# Mutational analysis of a nanobody against a Methylacidiphilum peroxiredoxin

The target was a thioredoxin-dependent peroxiredoxin from Methylacidiphilum, an enzyme of a family that reduces peroxides. The site combined aromatic and aliphatic side chains on its strands with polar and charged residues from neighbouring helices and loops.

Target sequence: MKKNKRIGLEVGSPIPDVWAFDPEGNPMSVRELCSKGLVLLYFFPKANTPGCTIQACNLRDHLADLQKANVQVIGISRDKPSVQKKFIQNNRLNFMLLCDPSGEVCKEFAIPRFFGMPKRLSFLIKDGKVLWRDCHPNIWNTAAEVLEAIKASNFWPKD

Starting nanobody (VHH) sequence: QWQLVESGGGLVQAGGSLRLSCTASGRSISEAIMGWYRQTAGNEREWVAYISRSGSTPYADSVKGRFTISRDNAKNTVYLQMNSLKPEDTAVYYCAALNLFGGGRIPIGYTISWGQGTPVTVSS

Folding the sequences together gives this model.
Amino acid sequence: MKKNKRIGLEVGSPIPDVWAFDPEGNPMSVRELCSKGLVLLYFFPKANTPGCTIQACNLRDHLADLQKANVQVIGISRDKPSVQKKFIQNNRLNFMLLCDPSGEVCKEFAIPRFFGMPKRLSFLIKDGKVLWRDCHPNIWNTAAEVLEAIKASNFWPKD
Amino acid sequence: QWQLVESGGGLVQAGGSLRLSCTASGRSISEAIMGWYRQTAGNEREWVAYISRSGSTPYADSVKGRFTISRDNAKNTVYLQMNSLKPEDTAVYYCAALNLFGGGRIPIGYTISWGQGTPVTVSS
Repeated sequence: MKKNKRIGLEVGSPIPDVWAFDPEGNPMSVRELCSKGLVLLYFFPKANTPGCTIQACNLRDHLADLQKANVQVIGISRDKPSVQKKFIQNNRLNFMLLCDPSGEVCKEFAIPRFFGMPKRLSFLIKDGKVLWRDCHPNIWNTAAEVLEAIKASNFWPKD
Repeated sequence: QWQLVESGGGLVQAGGSLRLSCTASGRSISEAIMGWYRQTAGNEREWVAYISRSGSTPYADSVKGRFTISRDNAKNTVYLQMNSLKPEDTAVYYCAALNLFGGGRIPIGYTISWGQGTPVTVSS
């Protein structure tokens, strides 16, 4: 029926060869950032808004637990580098935030847009392929939801 | 690590072309994102062009459409073809080999191995 009801890159998909910017305005290869290990790449609508701040602070406050699970956290929105830099500074964020002002990363990840802003969507990526995605992340509890997904992803046999 | 040696710089008239080369030793460039930066007196180095391991190539807005980065992994060499040169392209150009996962649980960007630089002067 509706071709445009896709909600993000499917599980098993390779990460597209697409570039974002860091908060200093330097290009960052999304494929290379996600190529090794376990990466949480989470899309959020807009920096410095209450919901996005709650989610980022939840991830900040639980980063040590995520790191013990070998998860690299990367957030991405369509904000310009200067706006993202201020968001990091204002909230003392301790993980990488990327900037996609052109919307090209959002397009390649098939992220729906609402009023130009990306839908809140999270991807857990292992060695360059989508392992898990969450189309309705809990802004208050994103870190715990990711840790639960890691446990459920069958580290069998348990060593 | 990578030892990087740039060549091909010099003096050129506005509208002209130069091709910079950067030959690596010690390690294969096939393992790295390669890039070119430039620096004018009194300013910080700024990125010009990158090429990923899979061949995608972002460019700074000031050089887009005029400069082309390429790599030849067999020769362990990266190139910067600079066309339609302008006086504002005058700078020392540096080759860079970029290591994304240098040493941490938190990626903070690239750890960069630099070449010595090759000066480019574009006269009006």

All structures and binding outcomes were computational predictions, and none was measured. Residues were numbered sequentially along each chain, without an antibody scheme. Every mutation was made in the binder, and each mutant was compared with the parent sequence, the best design up to that point.

## 1. R to D at position 105

In CDR3, R105 only grazed target Q67. Replacing it with D gave a predicted gain, and the mutation was carried forward. D105 remained peripheral, but the backbones of binder I106 and I108 gained hydrogen bonds to target Q72, and binder Y110 gained one to target N26. The charge reversal probably helped indirectly, by letting the loop settle differently.

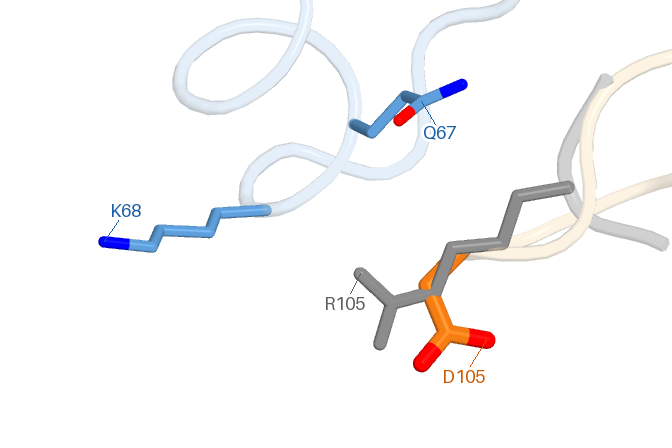
R to D at position 105 is shown near target Q67 and K68, with the old side chain gray, the new one orange and target residues blue. The close-ups each come from a single predicted structure, whose polar contacts are dashed; only those that persist from model to model count as bonds in the text.

## 2. G to P at position 103 and G to E at position 104

Of these CDR3 glycines, G103 brushed target Q72 and G104 hydrogen-bonded to it through the backbone. A large predicted loss followed. Neither new residue kept a steady contact, the binder shifted, and its I106 lost the bond to Q72. The loop may have needed a glycine here, although the two effects were not separated.

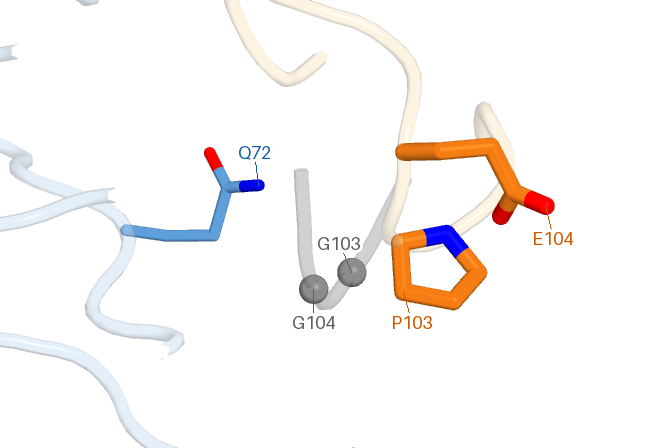
G to P at position 103 and G to E at position 104 are shown near target Q72, with the old binder laid onto the new pose.

## 3. P to H at position 58 and P to S at position 107

P58 in CDR2 rested against target W19, while P107 in CDR3 lightly touched target Q67 and Q72. The pair produced a predicted loss. H58 reached target W19 and P27, but the binder moved, leaving S107 near target N94, F95 and M96 and breaking the bond from binder I106 to Q72. Removing the prolines may have loosened the loops.

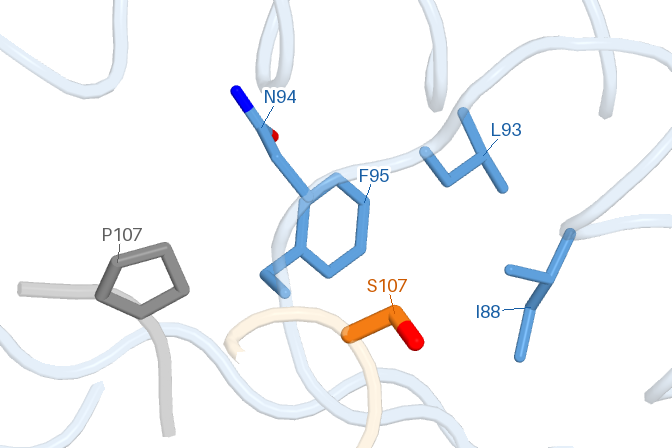
P to S at position 107 is shown near target I88, L93, N94 and F95, with the old binder laid onto the new pose.

## 4. S to Y at position 52 and Y to V at position 110

S52 in CDR2 lay against target W19, and Y110 in CDR3 hydrogen-bonded to target D22 and N26 while covering M28. The predicted loss was large. The complex could not be modelled with confidence, so no contacts could explain the result.

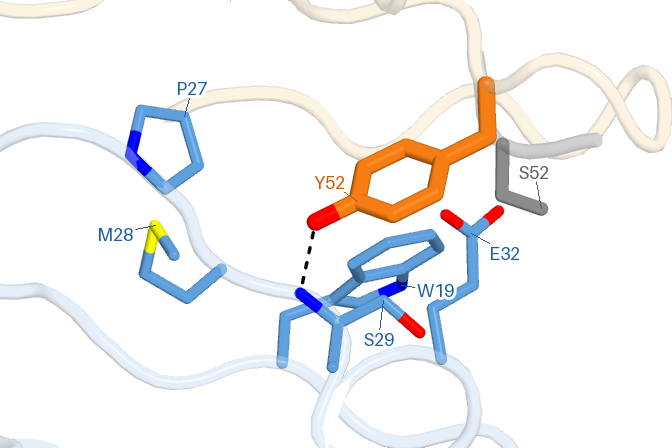
S to Y at position 52 is shown with target W19, P27, M28, S29 and E32.

## 5. S to V at position 52 and P to W at position 58

Both original CDR2 residues leaned on target W19. Enlarging them brought a large predicted loss. V52 additionally reached target E32 and W58 reached target P27, but binder I33 left W19, and binder R53 lost its backbone bond and packing with E32. The extra bulk plausibly displaced useful neighbours.

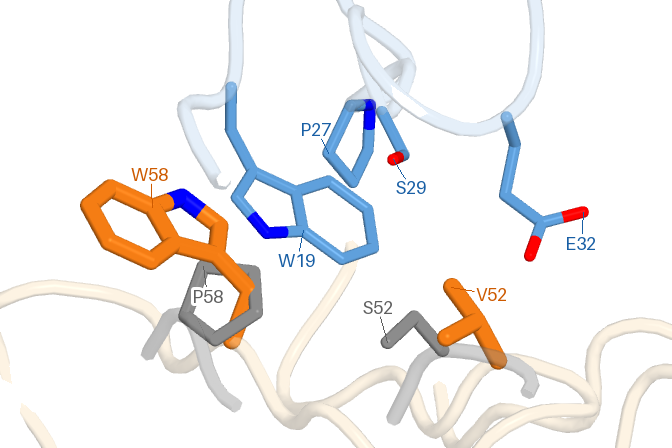
S to V at position 52 and P to W at position 58 are shown with target W19, P27, S29 and E32.

## 6. G to E at position 103 and Y to H at position 110

Binder G103 sat at the edge of target Q72, and binder Y110 bridged target D22 and N26. This mutant showed a large predicted loss. E103 found no steady partner, while H110 kept D22 and M28 but no longer bonded to N26. The pose shifted, and binder I106 and I108 lost their bonds to Q72. Either mutation could have been responsible.

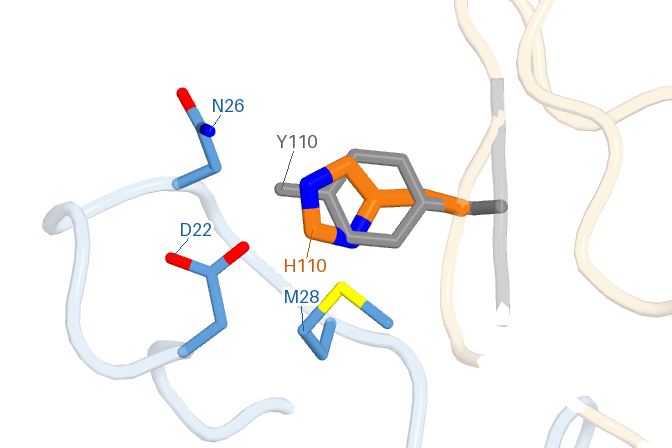
Y to H at position 110 is shown with target D22, N26 and M28.

## 7. G to Q at position 103

Binder G103, in marginal contact with target Q72, was next changed alone. The result was a large predicted loss. Q103 merely skimmed target K36, and binder S56 stopped packing against target W19. These small changes explained little, but every mutant lacking G103 fared badly, suggesting that the loop depended on glycine's small size or backbone freedom.

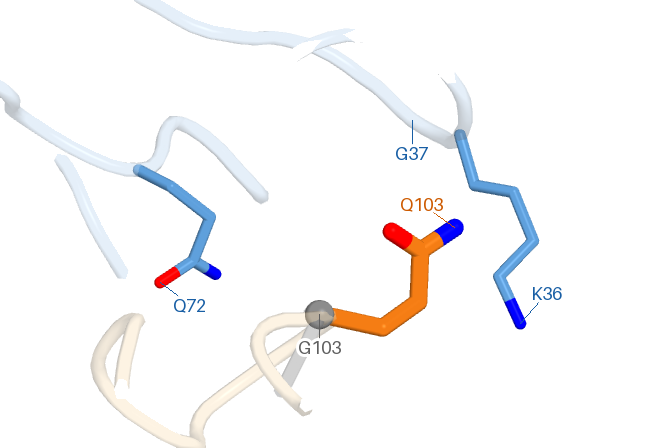
G to Q at position 103 is shown with target K36, G37 and Q72.

## 8. R to E at position 53

R53 in CDR2 held target E32 through a salt bridge, packing and a backbone hydrogen bond. Reversing its charge caused a large predicted loss. E53 placed a carboxylate beside that of E32, and the lost contacts and likely repulsion apparently outweighed new hydrogen bonds from binder S52 and S54 to target D17.

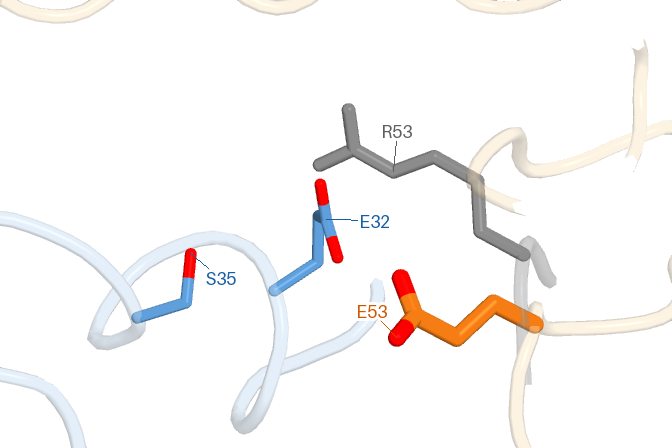
R to E at position 53 is shown with target E32 and S35.

## 9. I to N at position 33 and R to N at position 53

I33 in CDR1 contacted target W19 and E32, the salt-bridge partner of binder R53. Together the mutations gave a predicted loss. N33 hydrogen-bonded to E32, whereas N53 scarcely reached it. A neutral hydrogen bond seemed an incomplete substitute for the earlier packing and charge attraction.

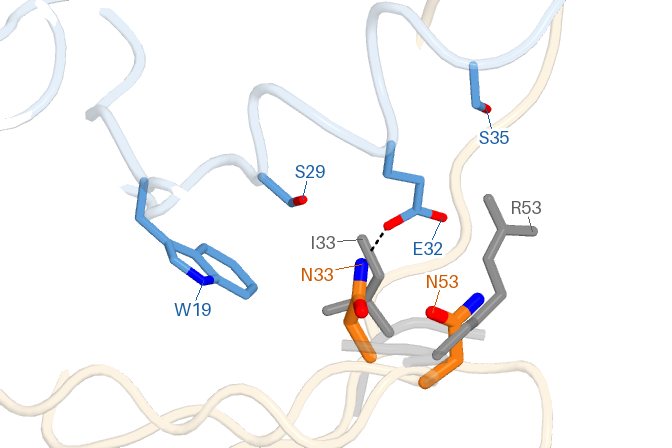
I to N at position 33 and R to N at position 53 are shown with target W19, S29, E32 and S35.

## 10. S to M at position 56

In CDR2, S56 hydrogen-bonded to target D17 and W19. Methionine led to a large predicted loss. M56 lay against D17 but made neither bond, and binder R53, L100 and I108 each lost some packing. A small hydroxyl probably suited these polar partners better than a long hydrophobic side chain.

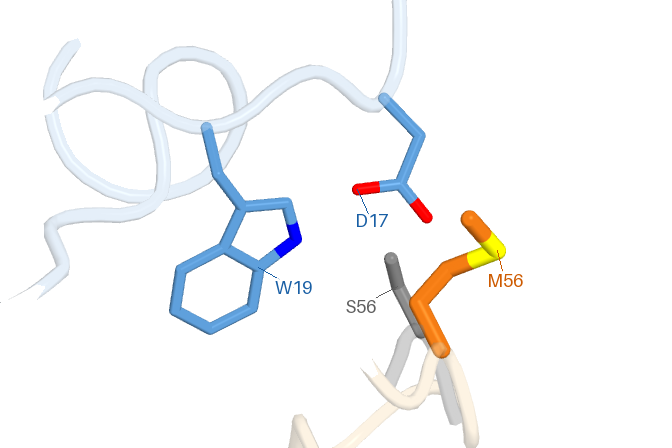
S to M at position 56 is shown with target D17 and W19.

## 11. I to V at position 33 and Y to L at position 110

Binder I33 touched target W19 and E32, and binder Y110 engaged target D22, N26 and M28. The smaller pair incurred a large predicted loss. V33 retained only W19 and L110 only M28. The missing hydrogen bonds and the reduced packing around E32 may both have contributed.

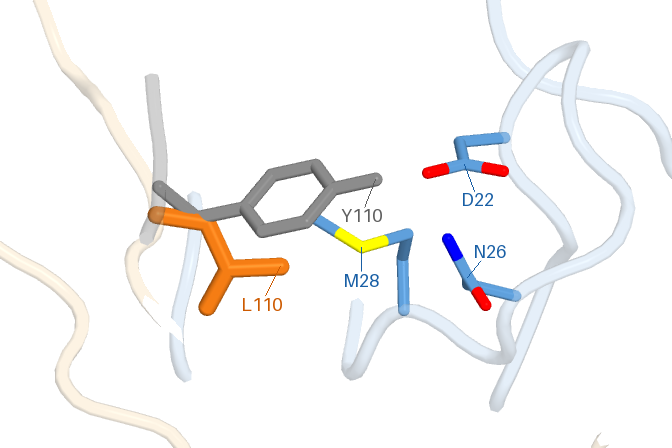
Y to L at position 110 is shown with target D22, N26 and M28.

## 12. R to N at position 53 and S to K at position 54

Binder R53 paired with target E32, while its neighbour S54 only brushed target D17 and E32. The outcome was a large predicted loss. N53 hardly contacted E32, and K54 made glancing contacts with target D17 and R31. A positive charge one position along apparently could not replace the original pairing.

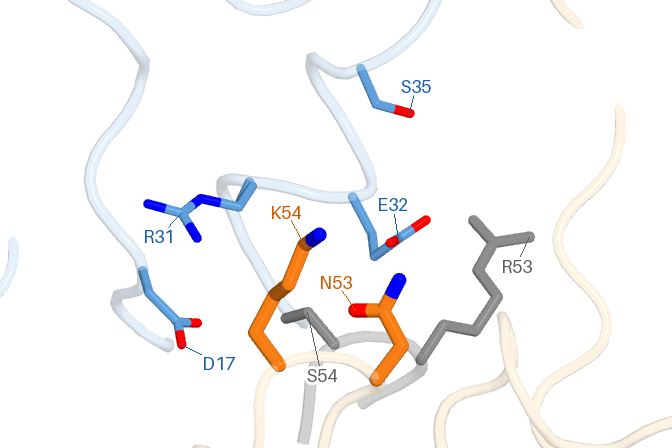
R to N at position 53 and S to K at position 54 are shown with target D17, R31, E32 and S35.

## 13. G to I at position 109

G109 in CDR3 made slight contact with target M96. Isoleucine there yielded a predicted loss. I109 had no steady contact, and binder I106 and I108 lost their backbone bonds to target Q72. The branched side chain probably disturbed the conformation that aligned those bonds.

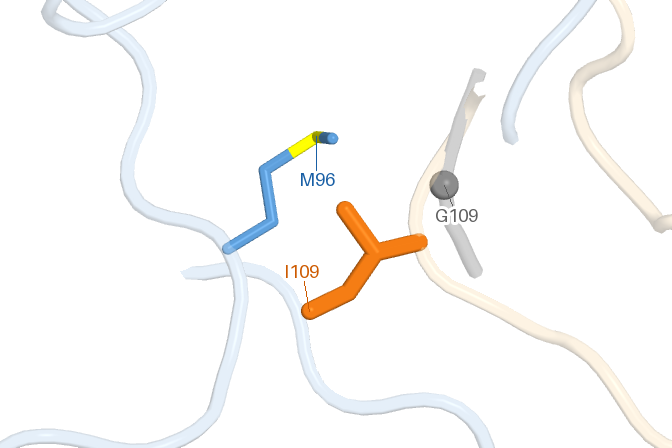
G to I at position 109 is shown with target M96.

## 14. Y to F at position 110

This mutation removed only the hydroxyl of binder Y110, a residue that hydrogen-bonded to target D22 and N26. A large predicted loss resulted. F110 still covered target M28 but formed neither bond. The hydroxyl therefore appeared important, consistent with the losses in the double mutants carrying V, H or L here.

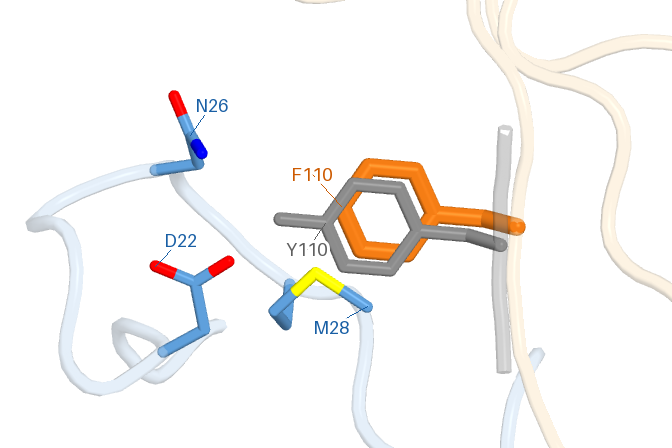
Y to F at position 110 is shown with target D22, N26 and M28.

## 15. P to K at position 58 and G to P at position 104

Binder P58 rested on target W19, and the backbone of binder G104 bonded to target Q72. The combination produced a predicted gain, and both mutations entered the parent sequence. K58 spanned target W19 and P27. P104 only grazed target Q67, K68 and N70, while binder G103 took over the backbone bond to Q72. Proline may have stiffened the loop usefully when G103 was retained. Neither mutation could be credited alone, and H58 and W58 had also reached P27 in mutants that lost ground.

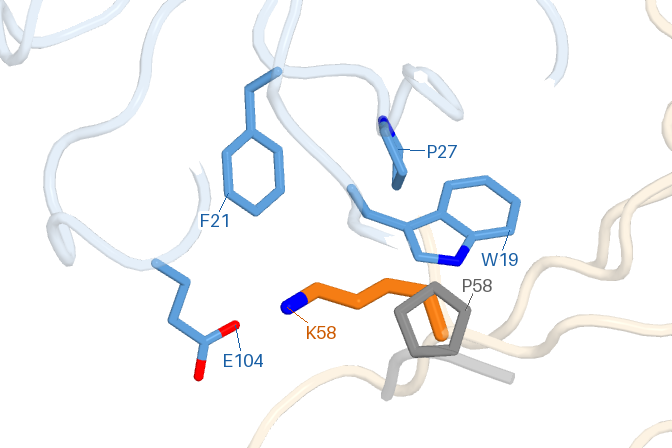
P to K at position 58 is shown with target W19, F21, P27 and E104.

## 16. R to K at position 53 and I to L at position 108

Binder R53 engaged target E32, and I108 in CDR3 nestled among target L33, Q72, I74 and M96. Predicted binding was essentially unchanged, so the parent sequence was retained. L108 reproduced the isoleucine's contacts, and K53 kept the packing and backbone bond to E32 without the salt bridge. Similar charge and hydrophobicity probably made the pair tolerable.

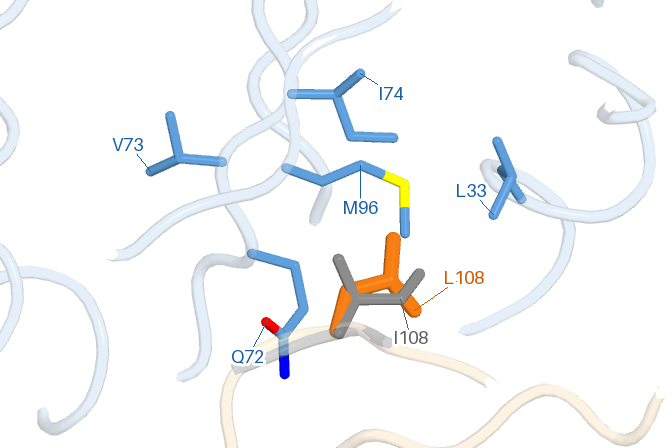
I to L at position 108 is shown with target L33, Q72, V73, I74 and M96.

## The final design and the target's preferences

The best design was mutant 15, which carried P to K at position 58, G to P at position 104 and R to D at position 105. It showed a large predicted gain over the start, with a confidently modelled interface.

Final sequence: QWQLVESGGGLVQAGGSLRLSCTASGRSISEAIMGWYRQTAGNEREWVAYISRSGSTKYADSVKGRFTISRDNAKNTVYLQMNSLKPEDTAVYYCAALNLFGGPDIPIGYTISWGQGTPVTVSS

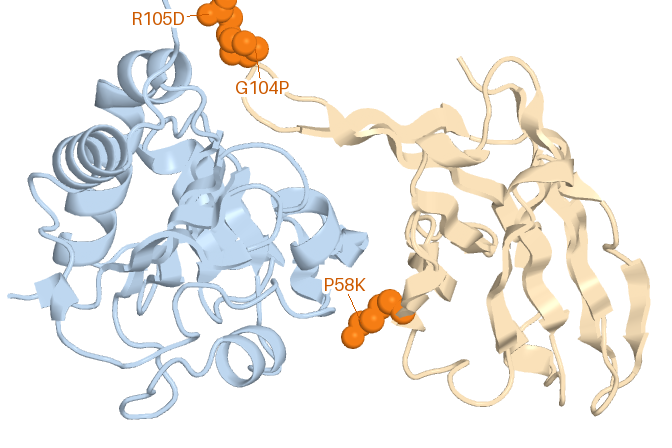
The final complex is shown with the target pale blue, the binder pale orange and side chains that differ from the start as orange spheres.

In CDR2, the predictions favored a small hydrogen-bonding serine at position 56, facing target D17 and W19, and a long, positive side chain at 53, facing target E32. Binder W47 and Y50, which were never varied, supplied aromatic packing across target W19, F21 and P27. In CDR3, the predictions favored tyrosine at 110 for target D22, N26 and M28, an aliphatic residue at 108 for the hydrophobic patch, and glycines at 103 and 109 in a loop whose backbone bonded to target Q72. Binder D105 was also favored, as were K58 and P104 together.

The changes to avoid, on these predictions, were an acidic or short neutral residue at 53, a bulky hydrophobe at 56, removal of the hydroxyl at 110, and replacement of either of those glycines. Added bulk at 52 also looked unfavorable, although it was tested only alongside other mutations.